The starting design is a 118-residue nanobody that sits against a largely helical face of methylated-DNA--protein-cysteine methyltransferase. Residues are numbered sequentially along each chain, not by an antibody scheme.

Target: MNTQTEFSQEVLKLIKSIPRGKVITYGDIARLAGHPHGARGVGWLLHSCTKSHNLPWQRVLKSRGALSFPANSHHYLLQKELLEKEDIIIINGHVDLKKYSWDGEP

Starting design: QVQLVESGGGLVQPGGSLRLSCAASGFTLSGYDMIWVRQAPGKGPEWIAYIDPSGKIERDDSTKGRFTISRDNAKNTLYLQMTSLKPEDTALYYCAREEYDIPMLWYRGPGTQVTVSS

This is the structural model for those sequences.
Amino acid sequence: MNTQTEFSQEVLKLIKSIPRGKVITYGDIARLAGHPHGARGVGWLLHSCTKSHNLPWQRVLKSRGALSFPANSHHYLLQKELLEKEDIIIINGHVDLKKYSWDGEP
Amino acid sequence: QVQLVESGGGLVQPGGSLRLSCAASGFTLSGYDMIWVRQAPGKGPEWIAYIDPSGKIERDDSTKGRFTISRDNAKNTLYLQMTSLKPEDTALYYCAREEYDIPMLWYRGPGTQVTVSS
């Protein structure tokens, strides 16, 4: 009956499920949640729900594996540190998606 | 100062219509990705629709056909036209602007309450 929450709930479920040591892009989350054009909605949900839902926000990357913030900004350095603690290698602000990308499978 | 101020909410009967407004100041609205979002008490936020600088619109399928995002560049104002309202549409509605190239950084207004009840 209540279909208004389907995308948002699926996005939050997917983000919570990203395994340690894996990453995924905003666009791929949106696609897996059933709305391939909803990447802005994913960004908004991370903005509004990360703290309250303890989301692994560091594991969500821009296209081609780019970290989510301007280079050397506070949040860029934090994202980098968190990913490196998960043994993910970052080169020139990018994570190798061929090596580290999560395919959405449990 | 970037500010967004929503208005146009209120109490409406099921099946009714409302037009929400989001007045922007401190920036030119048409230069940014803009979205409408809603949040009911005790629930997570729900993305509704977005419009980009080129005027391209994307919508969540669950409100498809009932809710339409638009903007008036001369008034620096974003709109959400809502029709065929249902009790499950009851929520705080707010607009938000994405910070350029930082998907997790948004500016939002305080919102306007929409209550759909008989």
């Amino acid at each position: 009956m209540n279909t208004q929450t389907e995308f948002s709930q699926e996005v939050l479920k997917l983000i919570k499920s990203i395994p340690r040591g894996k990453v995924i892009t905003y666009g791929d989350i949106a696609r897996l949640a059933g709305h391939p054009h909803g990447a802005r909605g994913v960004g908004w949900l991370l903005h509004s729900c990360t703290k309250s839902h303890n989301l692994p926000w560091q594991r969500v990357l821009k296209s081609r594996g780019a970290l989510s913030f301007p280079a050397n900004s506070h949040h860029y350095l934090l994202q980098k540190e968190l990913l490196e603690k998960e043994d993910i290698i970052i080169i020139n602000g990018h994570v190798d998606l061929k090596k580290y990308s999560w395919d959405g499978e449990p | 100062q970037v500010q967004l101020v929503e208005s146009g909410g209120g109490l409406v009967q099921p099946g009714g219509s409302l037009r929400l407004s989001c007045a922007a100041s401190g920036f030119t609205l048409s230069g940014y990705d803009m979205i409408w979002v809603r949040q009911a008490p005790g629930k997570g936020p729900e993305w509704i629709a977005y419009i980009d600088p080129s005027g391209k619109i994307e919508r969540d399928d669950s409100t498809k056909g009932r809710f339409t995002i638009s903007r008036d560049n001369a008034k620096n104002t974003l709109y959400l036209q809502m029709t065929s309202l249902k009790p499950e549409d009851t929520a705080l509605y707010y607009c938000a602007r994405e910070e350029y190239d930082i998907p997790m950084l948004w500016y939002r207004g305080p919102g306007t309450q929409v209550t759909v009840s008989s």

The binder's framework and CDR3 surround target W44, CDR1 and CDR2 meet target R40, and CDR3 extends toward target Y26, K62 and F69. Nothing here is measured in a laboratory: structures and outcomes alike are computed. Each variant is built on and compared with the best design so far, called the template.

## Variant 1: P103V

Under P103V, the predicted affinity falls. The CDR3 proline rests against target Y26 and K62. With valine the binder has no reliable placement, so contacts cannot explain the loss.

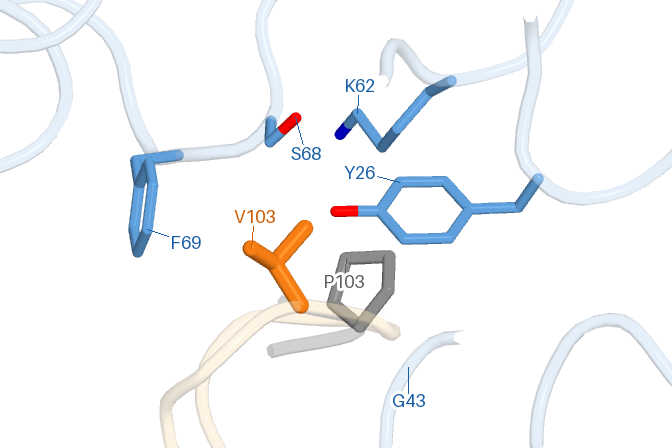
P103V beside target Y26, K62 and F69, with the old side chain gray, the new one orange and target residues blue. Here and below, any dashes link polar atoms that lie close in one sampled model; the text goes by what most predictions agree on, which may be fewer bonds.

## Variant 2: I102S

For I102S, the computed verdict is neutral. Isoleucine in CDR3 lies against target F69 and P70, whereas serine only grazes that loop. Binder L105 picks up target F69, perhaps compensating. The template is unchanged.

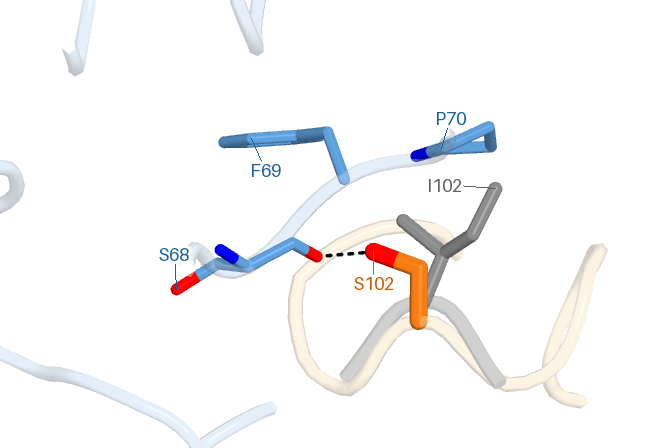
I102S beside target S68, F69 and P70.

## Variant 3: W106M

In terms of binding, W106M is expected to leave the binder inferior to the template. This CDR3 tryptophan spans target R40, G43, W44 and H47. The variant's pose is uncertain, but a slender methionine probably cannot cover the helix as a broad ring does.

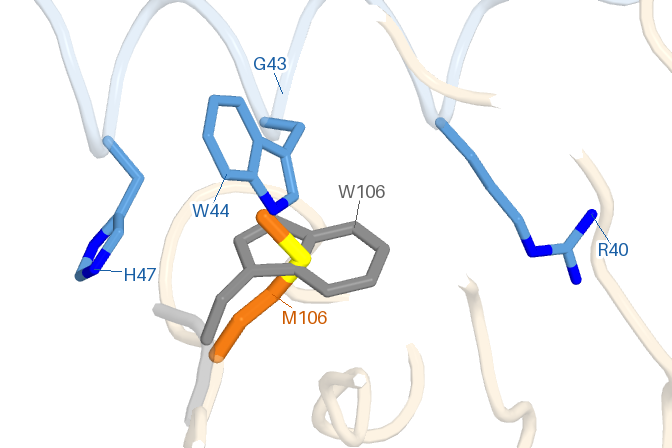
W106M with target R40, G43, W44 and H47.

## Variant 4: M104H

With M104H, modelled binding goes down. The CDR3 methionine nestles among target Y26, L46, W57 and F69, its backbone hydrogen-bonded to target H47. No dependable pose emerges for histidine, whose rigid, polar ring may suit this hydrophobic pocket poorly.

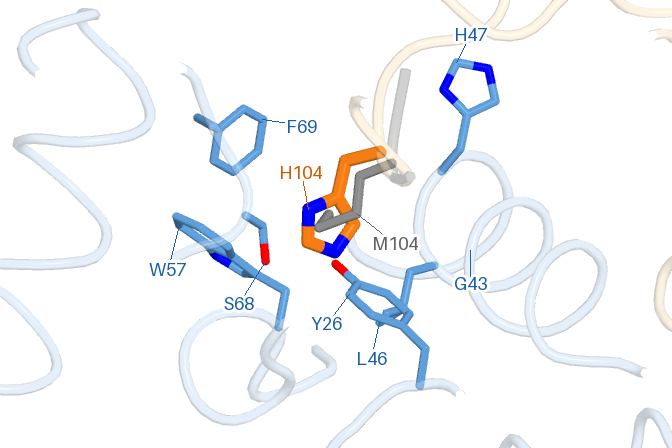
M104H among target Y26, L46, H47, W57 and F69.

## Variant 5: Y50W and I102S

Under Y50W and I102S, the predicted affinity rises. In CDR2, tryptophan lies against target R40 as tyrosine does, while binder S102 keeps target F69 but loses its packing against P70. Because I102S alone is neutral, the gain probably comes from Y50W, whose larger ring could offer arginine a better stacking surface. Both edits enter the template.

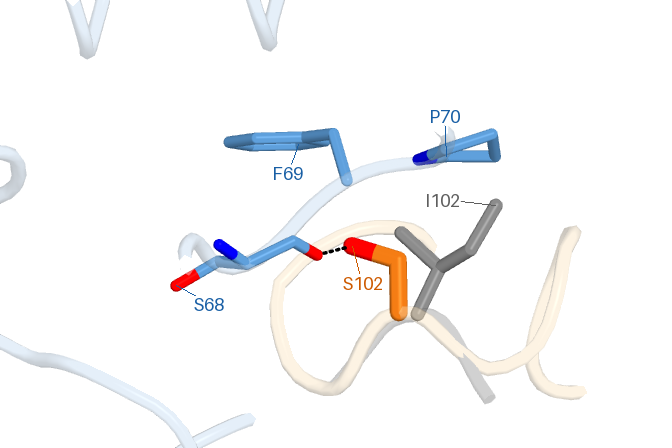
I102S with target S68, F69 and P70.

## Variant 6: Y100S and P103L

Taken together, Y100S and P103L are computed to be neutral. In CDR3, serine settles against target P70, which tyrosine only brushes. Leucine keeps target Y26 and trades K62 for R40. The edits may each be harmless or may cancel, and neither is kept.

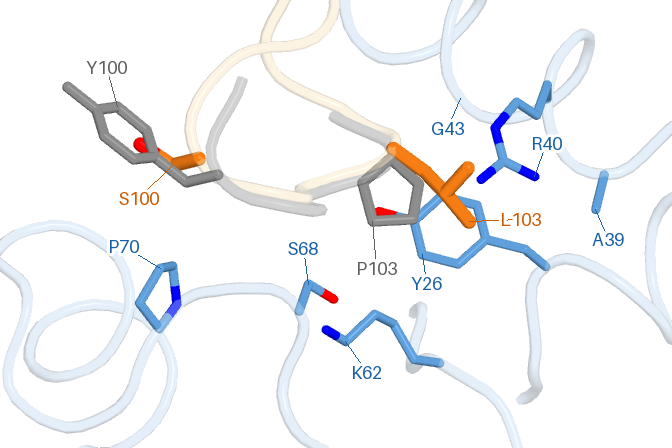
Y100S and P103L with target Y26, R40, K62 and P70.

## Variant 7: S102F

S102F is expected to make the binder weaker than the template. Serine fits against target F69, while the phenylalanine variant cannot be placed with confidence. An aromatic ring may be too bulky beside this target loop.

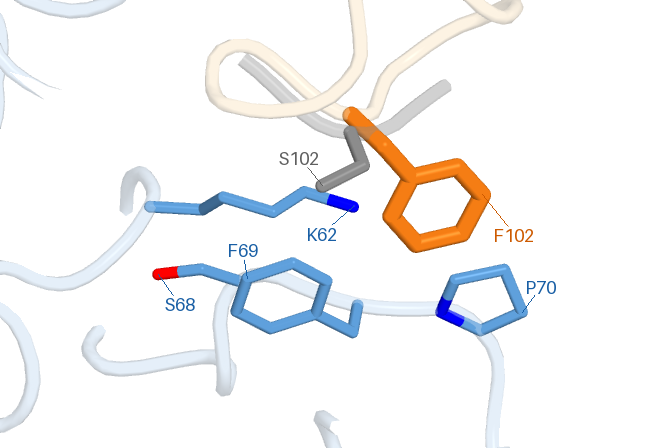
S102F near target K62, S68, F69 and P70.

## Variant 8: E58L

With E58L, modelled binding declines. Either CDR2 side chain touches target H37, but binder W47 loses target F7 and binder D61 loses target H35. Glutamate may be a better polar partner for histidine, helping to seat this edge of the interface.

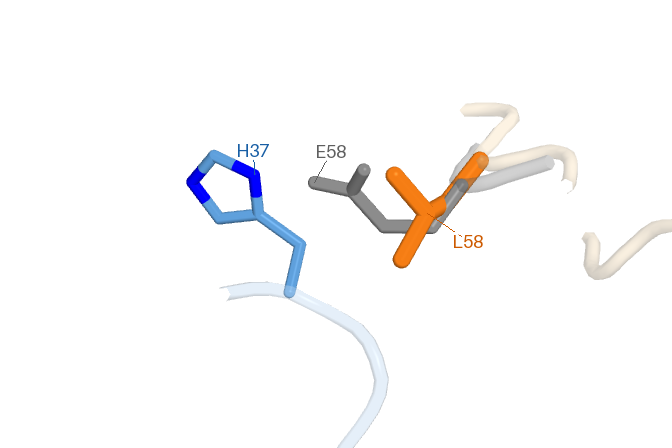
E58L beside target H37.

## Variant 9: P103Y

Under P103Y, the predicted affinity moves upward. Tyrosine keeps proline's contacts with target Y26 and K62, reaches A39 and R40, and hydrogen-bonds to R40. That target arginine also gains a salt bridge from binder D101 and packing from binder W106, although binder M104 loses target F69. The long aromatic side chain appears to fill space that proline leaves open. P103Y joins the template.

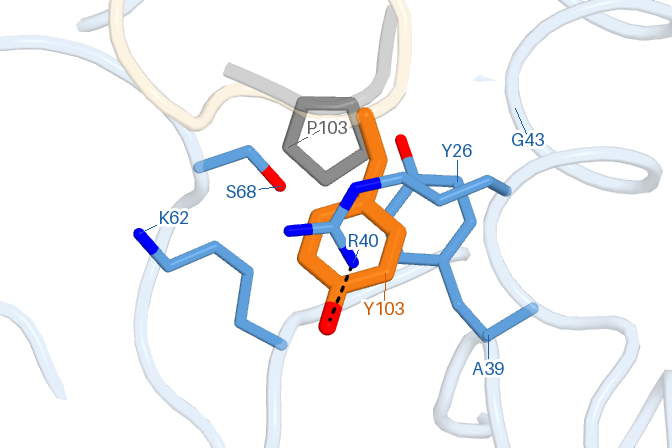
P103Y among target Y26, A39, R40 and K62.

## Variant 10: S102E

For S102E, the computed verdict is a large loss. Serine touches target F69, and the glutamate variant yields no trustworthy pose. One plausible cost is stripping water from a carboxylate beside a nonpolar ring.

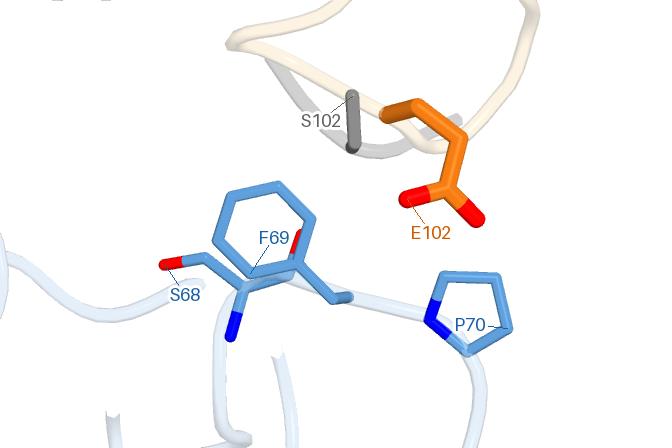
S102E beside target S68, F69 and P70.

## Variant 11: S102D

S102D is expected to leave binding far inferior to the template's. No reliable pose shows what replaces serine's contact with target F69. Since the shorter acid also fares badly, charge seems a likelier cause than length alone.

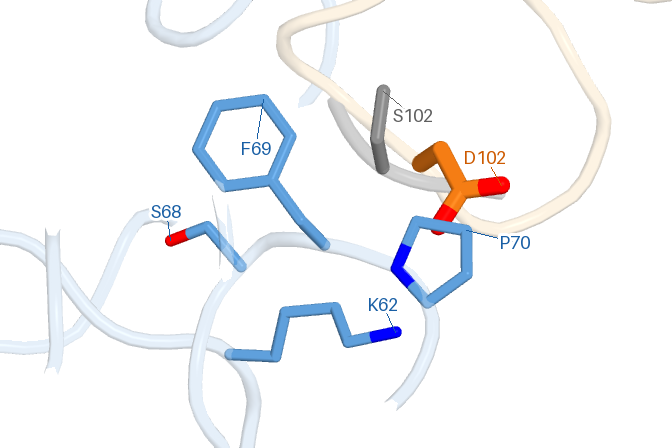
S102D near target K62, S68, F69 and P70.

## Variant 12: D33V

With D33V, modelled binding goes up. The CDR1 aspartate forms a salt bridge with target R40, whereas valine simply packs against it. Binder E98 and D101 both pair with that arginine in the variant, so a third acid may be worth less than a small nonpolar neighbor. D33V is carried forward.

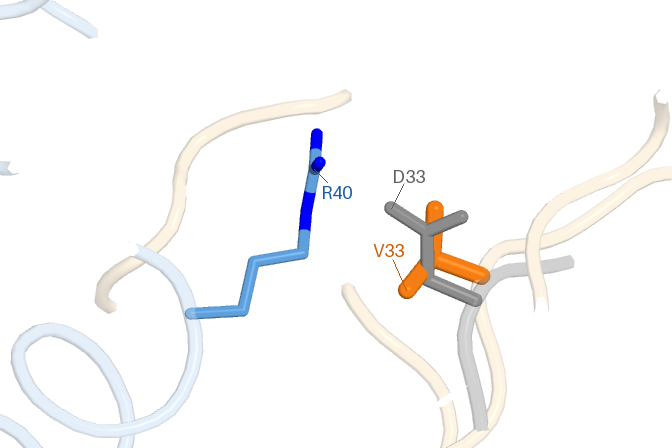
D33V beside target R40.

## Variant 13: M104T

Under M104T, the predicted affinity drops. Threonine touches target Y26, G43 and F69 and adds hydrogen bonds to the backbone of G43 and H47, but it gives up methionine's contacts with target L46 and W57. Reaching those hydrophobic residues apparently matters more than the added bonds.

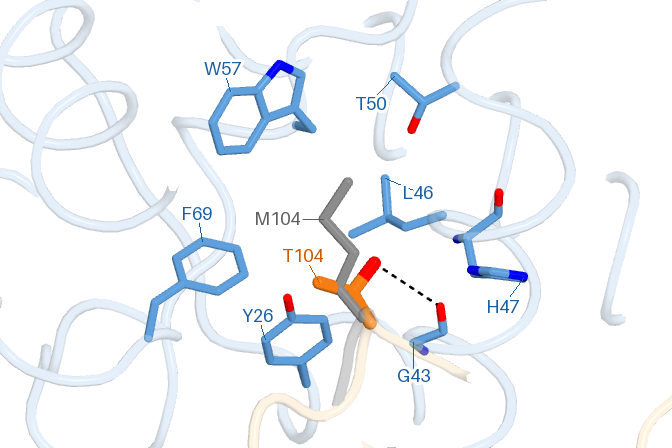
M104T among target Y26, G43, L46, H47, W57 and F69.

## Variant 14: E98A and S102D

Together, E98A and S102D bring a large computed loss. Alanine removes a CDR3 salt bridge to target R40, and aspartate only skims target S68 and F69, where serine sits closely. Binder D101 also loses its salt bridge to target K62. S102D alone is very damaging on the previous template, so the share due to E98A is unknown.

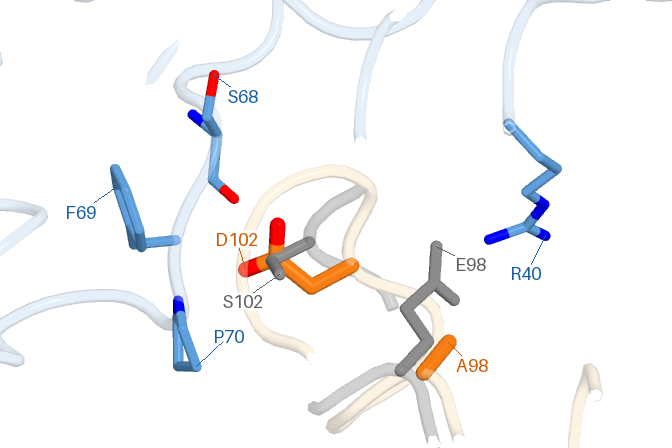
E98A and S102D with target R40, S68, F69 and P70.

## Variant 15: E98W

E98W is expected to make the binder far weaker than the template. Tryptophan still touches target R40 but cannot replace glutamate's salt bridge, and binder D101 loses its own bridge to that arginine. Packing seems a poor substitute for charge pairing here.

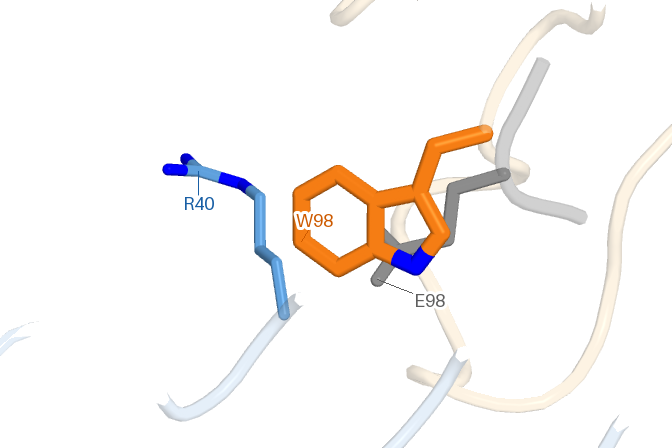
E98W beside target R40.

## Variant 16: S102H

With S102H, modelled binding falls steeply. Serine rests against target S68 and F69, while histidine finds no lasting contact. As with phenylalanine, the ring may not fit against this loop.

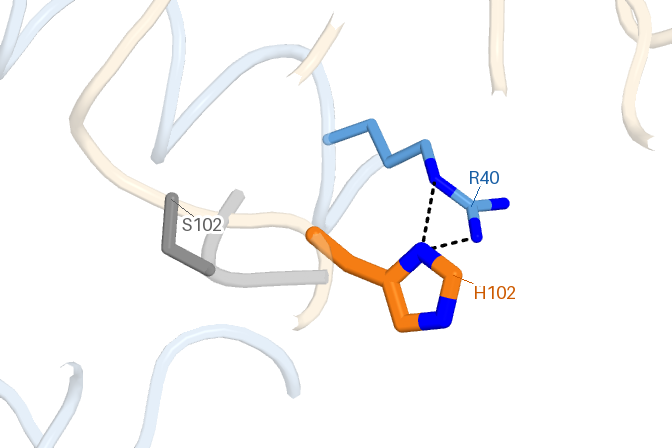
S102H with target R40, the old binder laid onto the new pose.

## Variant 17: Y103V

Under Y103V, the predicted affinity moves sharply downward. Valine retains target Y26, R40 and K62 but loses A39, and binder A96 parts from target W44. These modest changes hardly account for so large an effect. Valine also fares worse than proline here, so its short, beta-branched shape may disturb the loop.

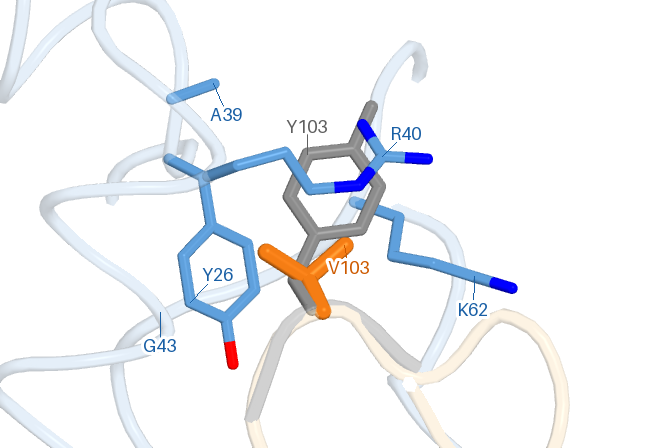
Y103V among target Y26, A39, R40 and K62.

## The final design

The best design is variant 12, which carries D33V, Y50W, I102S and P103Y. It is predicted to bind far better than the start, and its interface is modelled with confidence.

Final design: QVQLVESGGGLVQPGGSLRLSCAASGFTLSGYVMIWVRQAPGKGPEWIAWIDPSGKIERDDSTKGRFTISRDNAKNTLYLQMTSLKPEDTALYYCAREEYDSYMLWYRGPGTQVTVSS

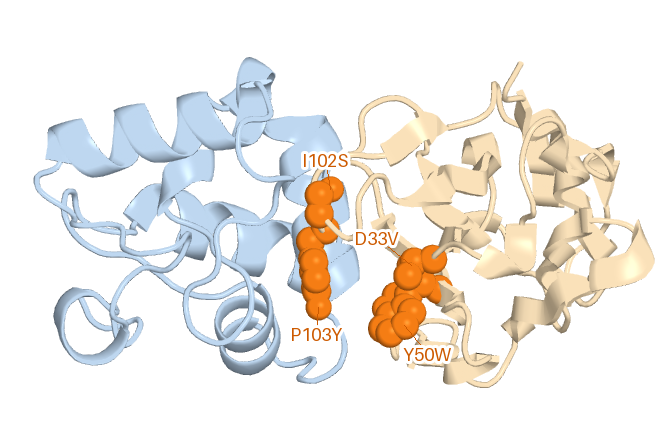
The final complex, with the target pale blue, the binder pale orange and side chains that differ from the start as orange spheres.

## What the target wants

Around target R40, the predictions favor a mixture of packing and charge: valine at binder position 33, probably tryptophan at 50, and glutamate at 98, with binder D101 bridging target R40 and K62. They also favor glutamate over leucine at binder position 58, beside target H37. Binder V37, P45, A96 and R108 enclose target W44, though no variant tests them.

Along CDR3, the predictions favor a far-reaching aromatic residue at 103, a long, flexible hydrophobic one at 104 for target L46 and W57, and a broad tryptophan at 106 across the target helix. Binder position 102 is best kept uncharged and free of rings, with serine and isoleucine about equal. The choices to avoid are acids or aromatic rings at 102, valine at 103, histidine or threonine at 104, methionine at 106, and trading the charge at 98 for bulk.